Designing a nanobody against a Caulobacter DUF5076 protein

The binder covers a patch of helix and neighbouring loops on a DUF5076 domain-containing protein from Caulobacter. The surface is largely nonpolar, interrupted by charged side chains. Structures and outcomes alike come from computation, so every verdict here is a prediction, with no measured affinity behind it.

Target sequence: MKEQPIPDAAERDPAAMELARIWVAEHGLHCALRIGAYDETPIDEARAWGMMLADLLRHLGRGLSDYYRRDPVEVVDVLLEAIRDELATPSSPVEGGLVRTREDDQDLAHPKAH

Starting nanobody: QVQLQESGGGLVQAGGSLRLSCAGSGRMSDIHFMAWFRQAPGKEREFVSSIAWNGSGTVYRDSVKGRFTIARDNAANAVYLQMNSLKPEDTAVYYCAAVNIYTRKMYWGQGTQVTVSS

Folding the sequences together gives this model.
Amino acid sequence: MKEQPIPDAAERDPAAMELARIWVAEHGLHCALRIGAYDETPIDEARAWGMMLADLLRHLGRGLSDYYRRDPVEVVDVLLEAIRDELATPSSPVEGGLVRTREDDQDLAHPKAH
Amino acid sequence: QVQLQESGGGLVQAGGSLRLSCAGSGRMSDIHFMAWFRQAPGKEREFVSSIAWNGSGTVYRDSVKGRFTIARDNAANAVYLQMNSLKPEDTAVYYCAAVNIYTRKMYWGQGTQVTVSS
């Protein structure tokens, strides 16, 4: 079993933060997700995750289009349609571990912006 | 690296309208959301509205829904807040904010005063 390598940018950046571990295991998708990274901001974390997932989708679209020699716009459109259909009528339950990283005991001296 | 400048505040009677503007400069390509916040004297700053910089997704505080409209003009690096049916409780300093979701860095303008007389 082999995990994906850490991206070079994440190894170079001491402030890098891992957002998710996503594994196919035991016939399902299993995730460990970093929740709470926006606690010190007034930003709705769900909206931020939505934007980050859109960036992930574009990365995936480029990877797929390069590998299969397809139009990246077409690939992203296929991905979006599949996501929409699956959310409307899920073919499998949400299973596996959802792991939150809590920072409850860290001294978060984070003044709000004024 | 991002600078924001608000304008359009002022004094208006209840029921009136104002349009706030926020002009951005610098590395606007790093920005994912633009937002308006407000702070009344003696109160904490509160979210008013936000818009995705490269899309039409908008969010409004419940108390301003139907009265306020946020809009963007990416060619001008600007965001606007059209405020209609103003009430005295809307009186506050209004702040423009820009945010990068990866660094979680918030950029703030200096604020513009909105005063709604009864």

Numbering runs sequentially along each chain and follows no antibody scheme. The target's helical face presents R47, A48, M51, M52 and D55, and its loops present M17, A37, Y38, P42 and I43. The binder meets this surface mainly through CDR3, with help from CDR1, CDR2 and the framework residue F37. Each design is built on the current lead, the best sequence so far, and compared with it.

1. Carrying I to F at position 101, the binder is predicted to hold the target more weakly than the current lead does. In CDR3, I101 rests against the target's A48 and M51 while its backbone hydrogen-bonds to the target's Y38. The variant cannot be placed reliably on the target. A phenyl ring may be too bulky for this spot, and the substitution is dropped.

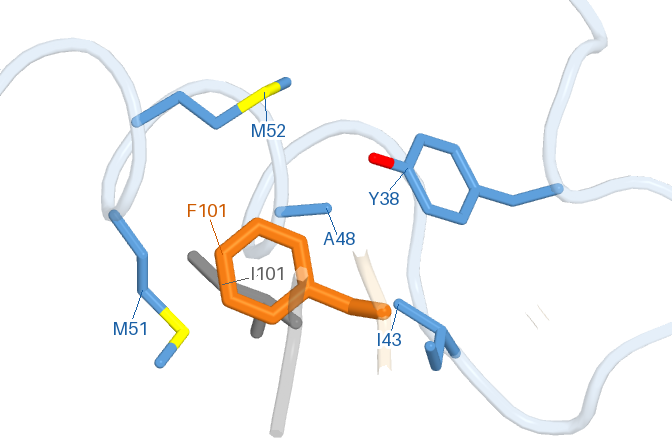
I to F at position 101 near target Y38, A48 and M51, with the old side chain gray, the new one orange and target residues blue. Only one of the repeated predictions is pictured each time, with dashes for its possible hydrogen bonds; a bond that most other predictions lack is treated as absent in the text.

2. We expect H to E at position 32, with Y to K at position 102, to weaken binding greatly. H32 in CDR1 lies against the target's M51, while Y102 in CDR3 covers its M52 and hydrogen-bonds to its D55. No dependable complex emerges. Both substitutions bring charge next to a methionine, but we cannot apportion the damage, and neither is kept.

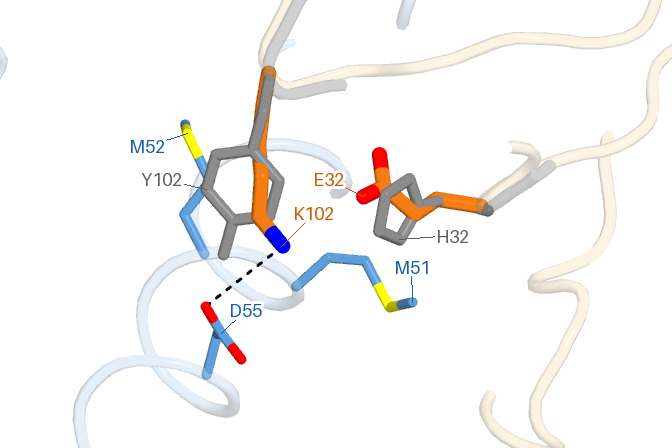
H to E at position 32 and Y to K at position 102, with target M51, M52 and D55.

3. For D to E at position 30 and V to I at position 99, predicted affinity is essentially unaltered. Position 30 in CDR1 makes no lasting contact with either acid. In CDR3, isoleucine leans on the target's I43 just as valine does, so its extra carbon finds no new partner. The lead stands.

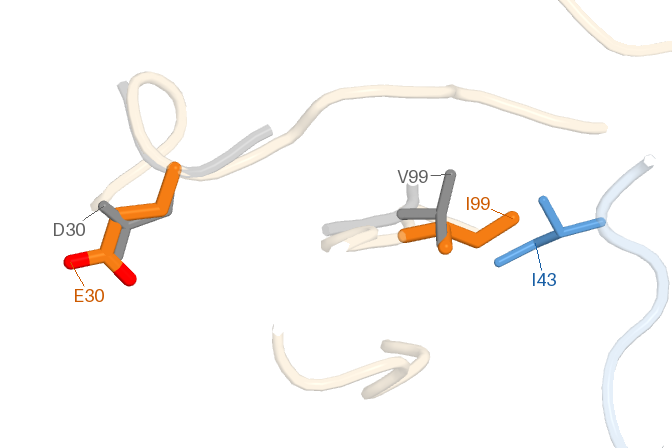
D to E at position 30 and V to I at position 99, with target I43.

4. With S to L at position 50 and G to R at position 57, modelled binding stays about level with the current lead. Both original CDR2 residues only graze the target's R47. L50 now reaches the target's P42, and R57 lies along R47, bringing like charges together. Added packing and repulsion may cancel, and neither substitution is adopted.

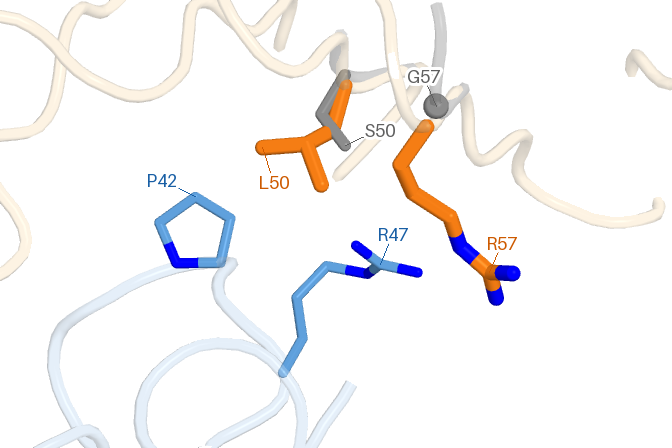
S to L at position 50 and G to R at position 57 near target P42 and R47, with the old binder superimposed on the new pose.

5. Under Y to K at position 102 alone, computed affinity falls sharply. The tyrosine's contacts with target M52 and D55 give way to an uncertain binding mode. Lysine could in principle pair with D55, but that evidently does not replace a ring that both covers methionine and donates a hydrogen bond. This substitution alone could account for design 2, and Y102 stays.

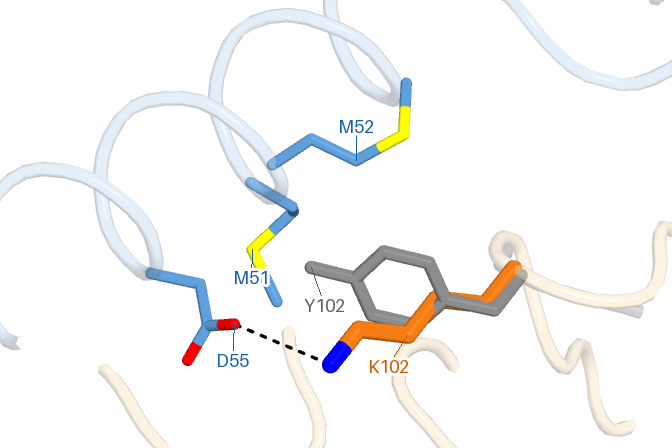
Y to K at position 102, with target M51, M52 and D55.

6. Carrying H to V at position 32 and G to E at position 57, the binder forms a far weaker predicted interaction. The lead has H32 against target M51, whereas the variant has no trustworthy pose. An acid near target R47 looks attractive on paper, but we cannot separate its effect from the loss of histidine. Both substitutions are discarded.

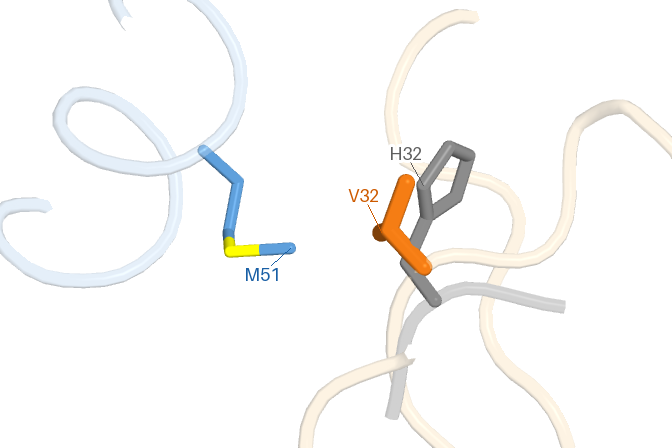
H to V at position 32, with target M51.

7. We expect F to V at position 33, with I to L at position 101, to weaken binding. F33 in CDR1 spans the target's R47 and M51, and I101 also touches M51. The new complex is too uncertain to read. Valine shortens the reach and leucine moves the branch point, so either could disturb the fit. The lead is unchanged.

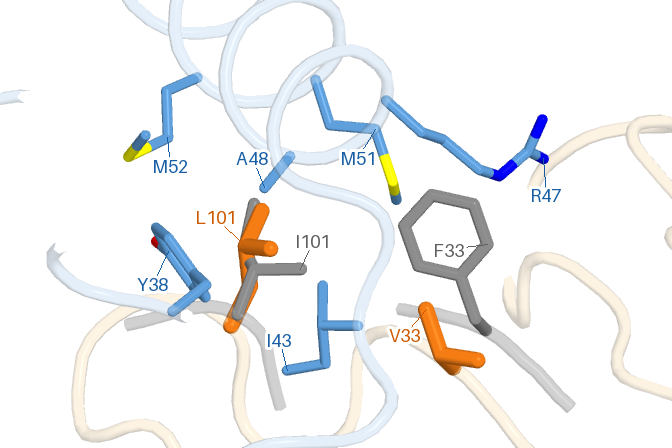
F to V at position 33 and I to L at position 101, with target residues including R47, A48 and M51.

8. For N to R at position 54 and V to I at position 99, predicted affinity is about the same. Position 54 in CDR2 has no stable target partner before or after, and I99 again simply touches target I43. With the contacts unchanged, we keep the lead.

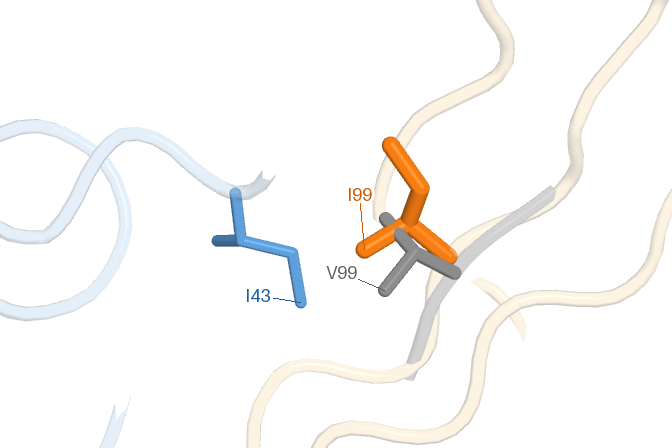
V to I at position 99, with target I43.

9. With I to V at position 101 and Y to R at position 102, modelled binding deteriorates badly. These neighbours normally cover the target's A48, M51 and M52, and without them no convincing pose is found. Arginine may share lysine's problem at 102, although the smaller valine could also contribute. Neither goes forward.

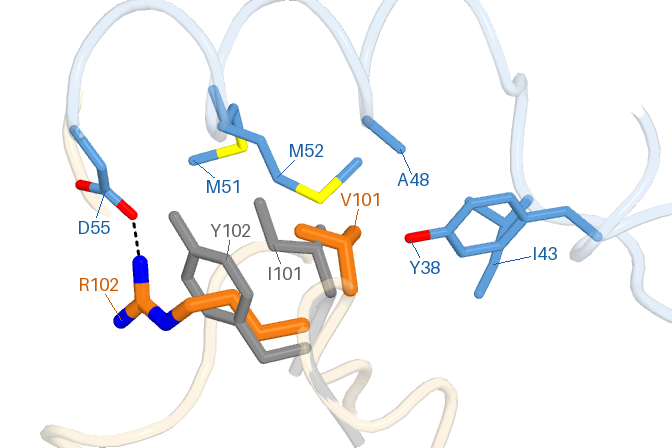
I to V at position 101 and Y to R at position 102, with target A48, M51, M52 and D55.

10. Under V to I at position 99 and R to P at position 104, computed affinity goes down. R104 in CDR3 lies across the target's M17, A37 and Y38 and hydrogen-bonds to the A37 backbone. The variant's placement is unreliable. Since I99 is tolerated in designs 3 and 8, suspicion falls on proline, which lacks arginine's reach and constrains the loop. The pair is dropped.

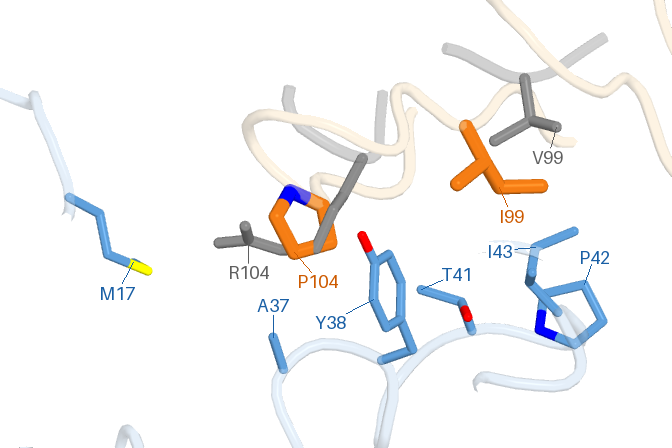
V to I at position 99 and R to P at position 104, with target M17, A37, Y38 and I43.

11. Carrying A to F at position 52 and G to S at position 57, the binder is predicted to hold the target more strongly. In CDR2, alanine scarcely reaches the target's R47 and M51, whereas phenylalanine settles against both. Serine turns glycine's glancing contact into backbone and side-chain hydrogen bonds with R47. Either or both may supply the gain, and this design becomes the current lead.

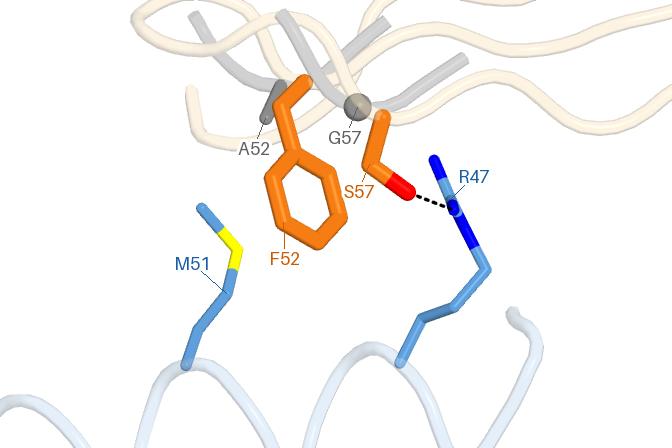
A to F at position 52 and G to S at position 57, with target R47 and M51.

12. We expect S to W at position 57, with T to D at position 58, to weaken binding. Tryptophan keeps the backbone hydrogen bond to target R47 but exchanges the side-chain bond for packing. Position 58 loses its faint contact with R47. The serine hydroxyl may be worth more than added bulk, though the aspartate could share the blame. The lead stands.

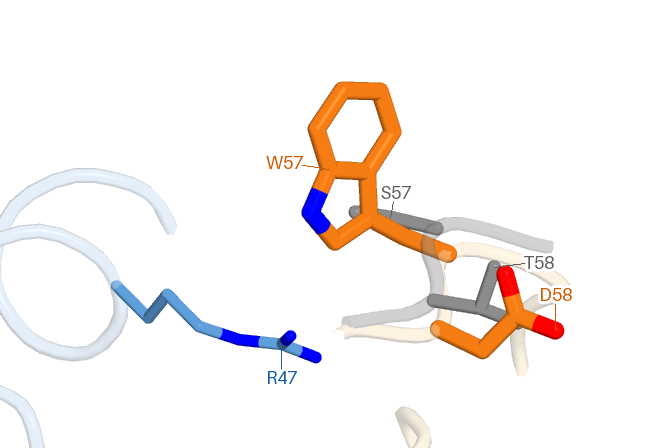
S to W at position 57 and T to D at position 58, with target R47.

13. For V to F at position 99, predicted affinity is improved. Valine touches only the target's I43, while the ring also reaches its Y38 and T41. Elsewhere, binder F33 gains contact with I43, S50 hydrogen-bonds to target R47, and R104 settles against target M17. Phenylalanine probably fills space that valine and isoleucine leave open. This is the new lead.

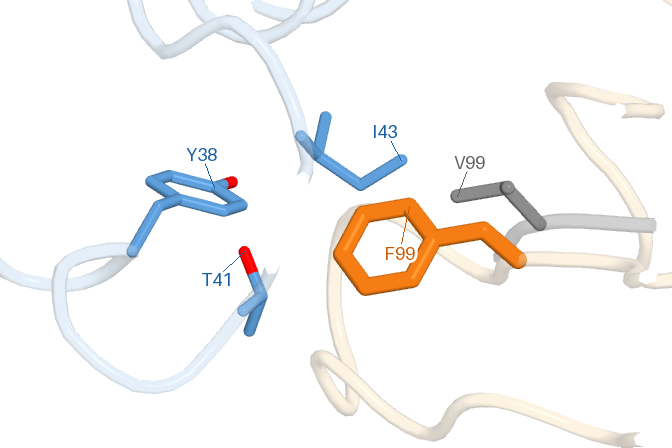
V to F at position 99, with target Y38, T41 and I43.

14. With F to L at position 99 and Y to L at position 102, modelled binding deteriorates severely. One ring is lost from the target's Y38, T41 and I43, and another from its M52 and D55, leaving no credible pose. Leucine is nonpolar but offers neither a broad flat face nor a hydroxyl. The effects cannot be separated, and both aromatics stay.

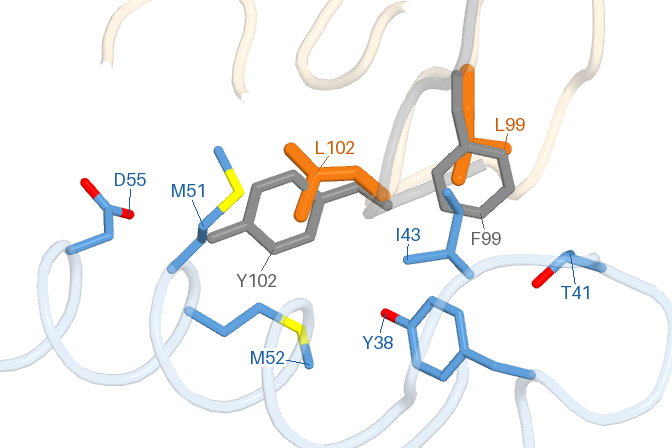
F to L at position 99 and Y to L at position 102, with target Y38, T41, I43, M52 and D55.

15. Under F to E at position 33 and M to Y at position 106, computed affinity goes up. Glutamate gives up the ring's contacts with target I43, A48 and M51, but stays against R47 and forms a salt bridge with it. In CDR3, Y106 covers target T41 and P42, where methionine covers P42 and I43. Binder F99 trades Y38 and T41 for P42, framework W108 also reaches P42, and S50 loses its bond to R47. Charge pairing and aromatic packing around proline are both plausible causes, and the pair enters the lead.

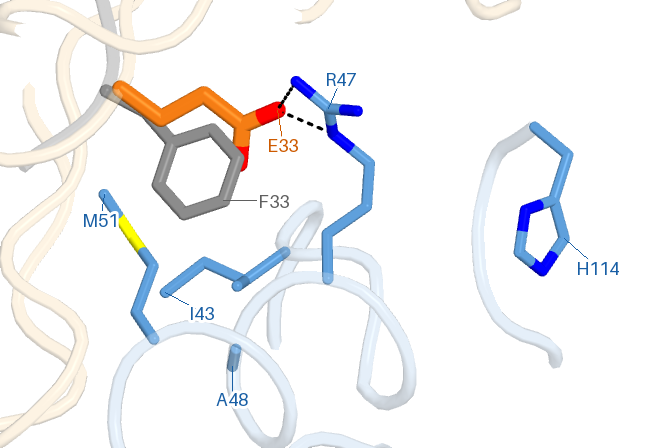
F to E at position 33, with target I43, R47, A48 and M51.

16. Carrying S to V at position 57 and F to I at position 99, the binder forms a much weaker predicted interaction. V57 loses both hydrogen bonds to target R47 and finds no lasting contact. I99 keeps target I43 but lets go of P42. Both losses may matter, and neither substitution is retained.

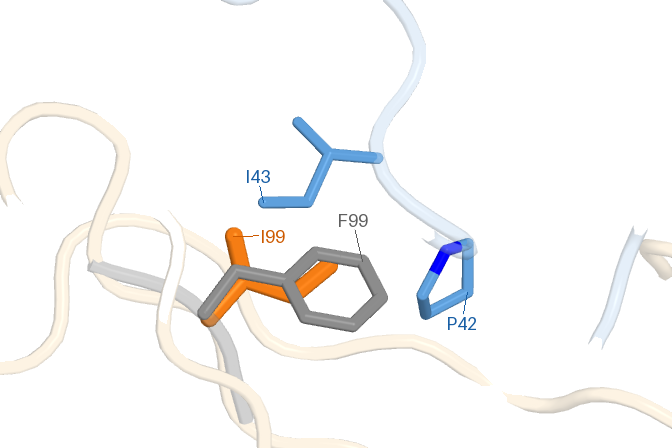
F to I at position 99, with target P42 and I43.

The best overall is design 15, which has a confidently modelled interface and is predicted to bind far better than the starting nanobody. It carries E33, F52, S57, F99 and Y106.

Final sequence: QVQLQESGGGLVQAGGSLRLSCAGSGRMSDIHEMAWFRQAPGKEREFVSSIFWNGSSTVYRDSVKGRFTIARDNAANAVYLQMNSLKPEDTAVYYCAAFNIYTRKYYWGQGTQVTVSS

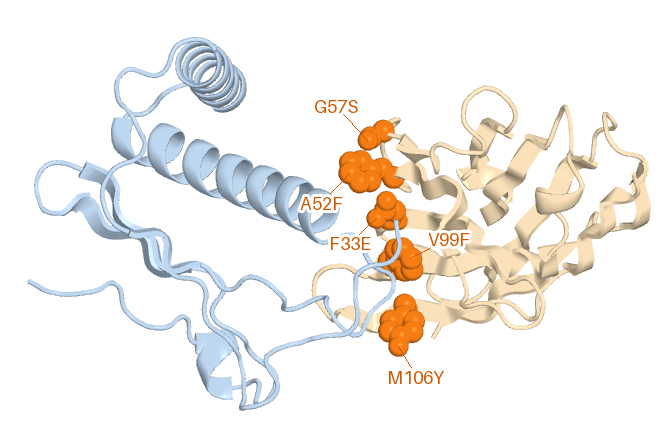
The final complex, with the target pale blue, the binder pale orange and side chains that differ from the start as orange spheres.

The predictions favor surrounding the target's R47 with complementary binder groups: an acid at 33, a small hydrogen-bonding residue at 57, and packing from F52 and V59. Around the target's P42 and I43 they favor aromatics, with F99 and Y106 joining framework F37 and W108. Of the retained substitutions, only F99 is tested alone.

They also favor preserving the binder's original anchors: I101 on A48 and M51, Y102 on M52 and D55, R104 along the A37 loop and, less certainly, H32 on M51. The clearest things to avoid are lysine at 102 and phenylalanine at 101. Paired substitutions also caution against arginine or leucine at 102, proline at 104, and replacing S57 or F99 with the nonpolar alternatives tried here.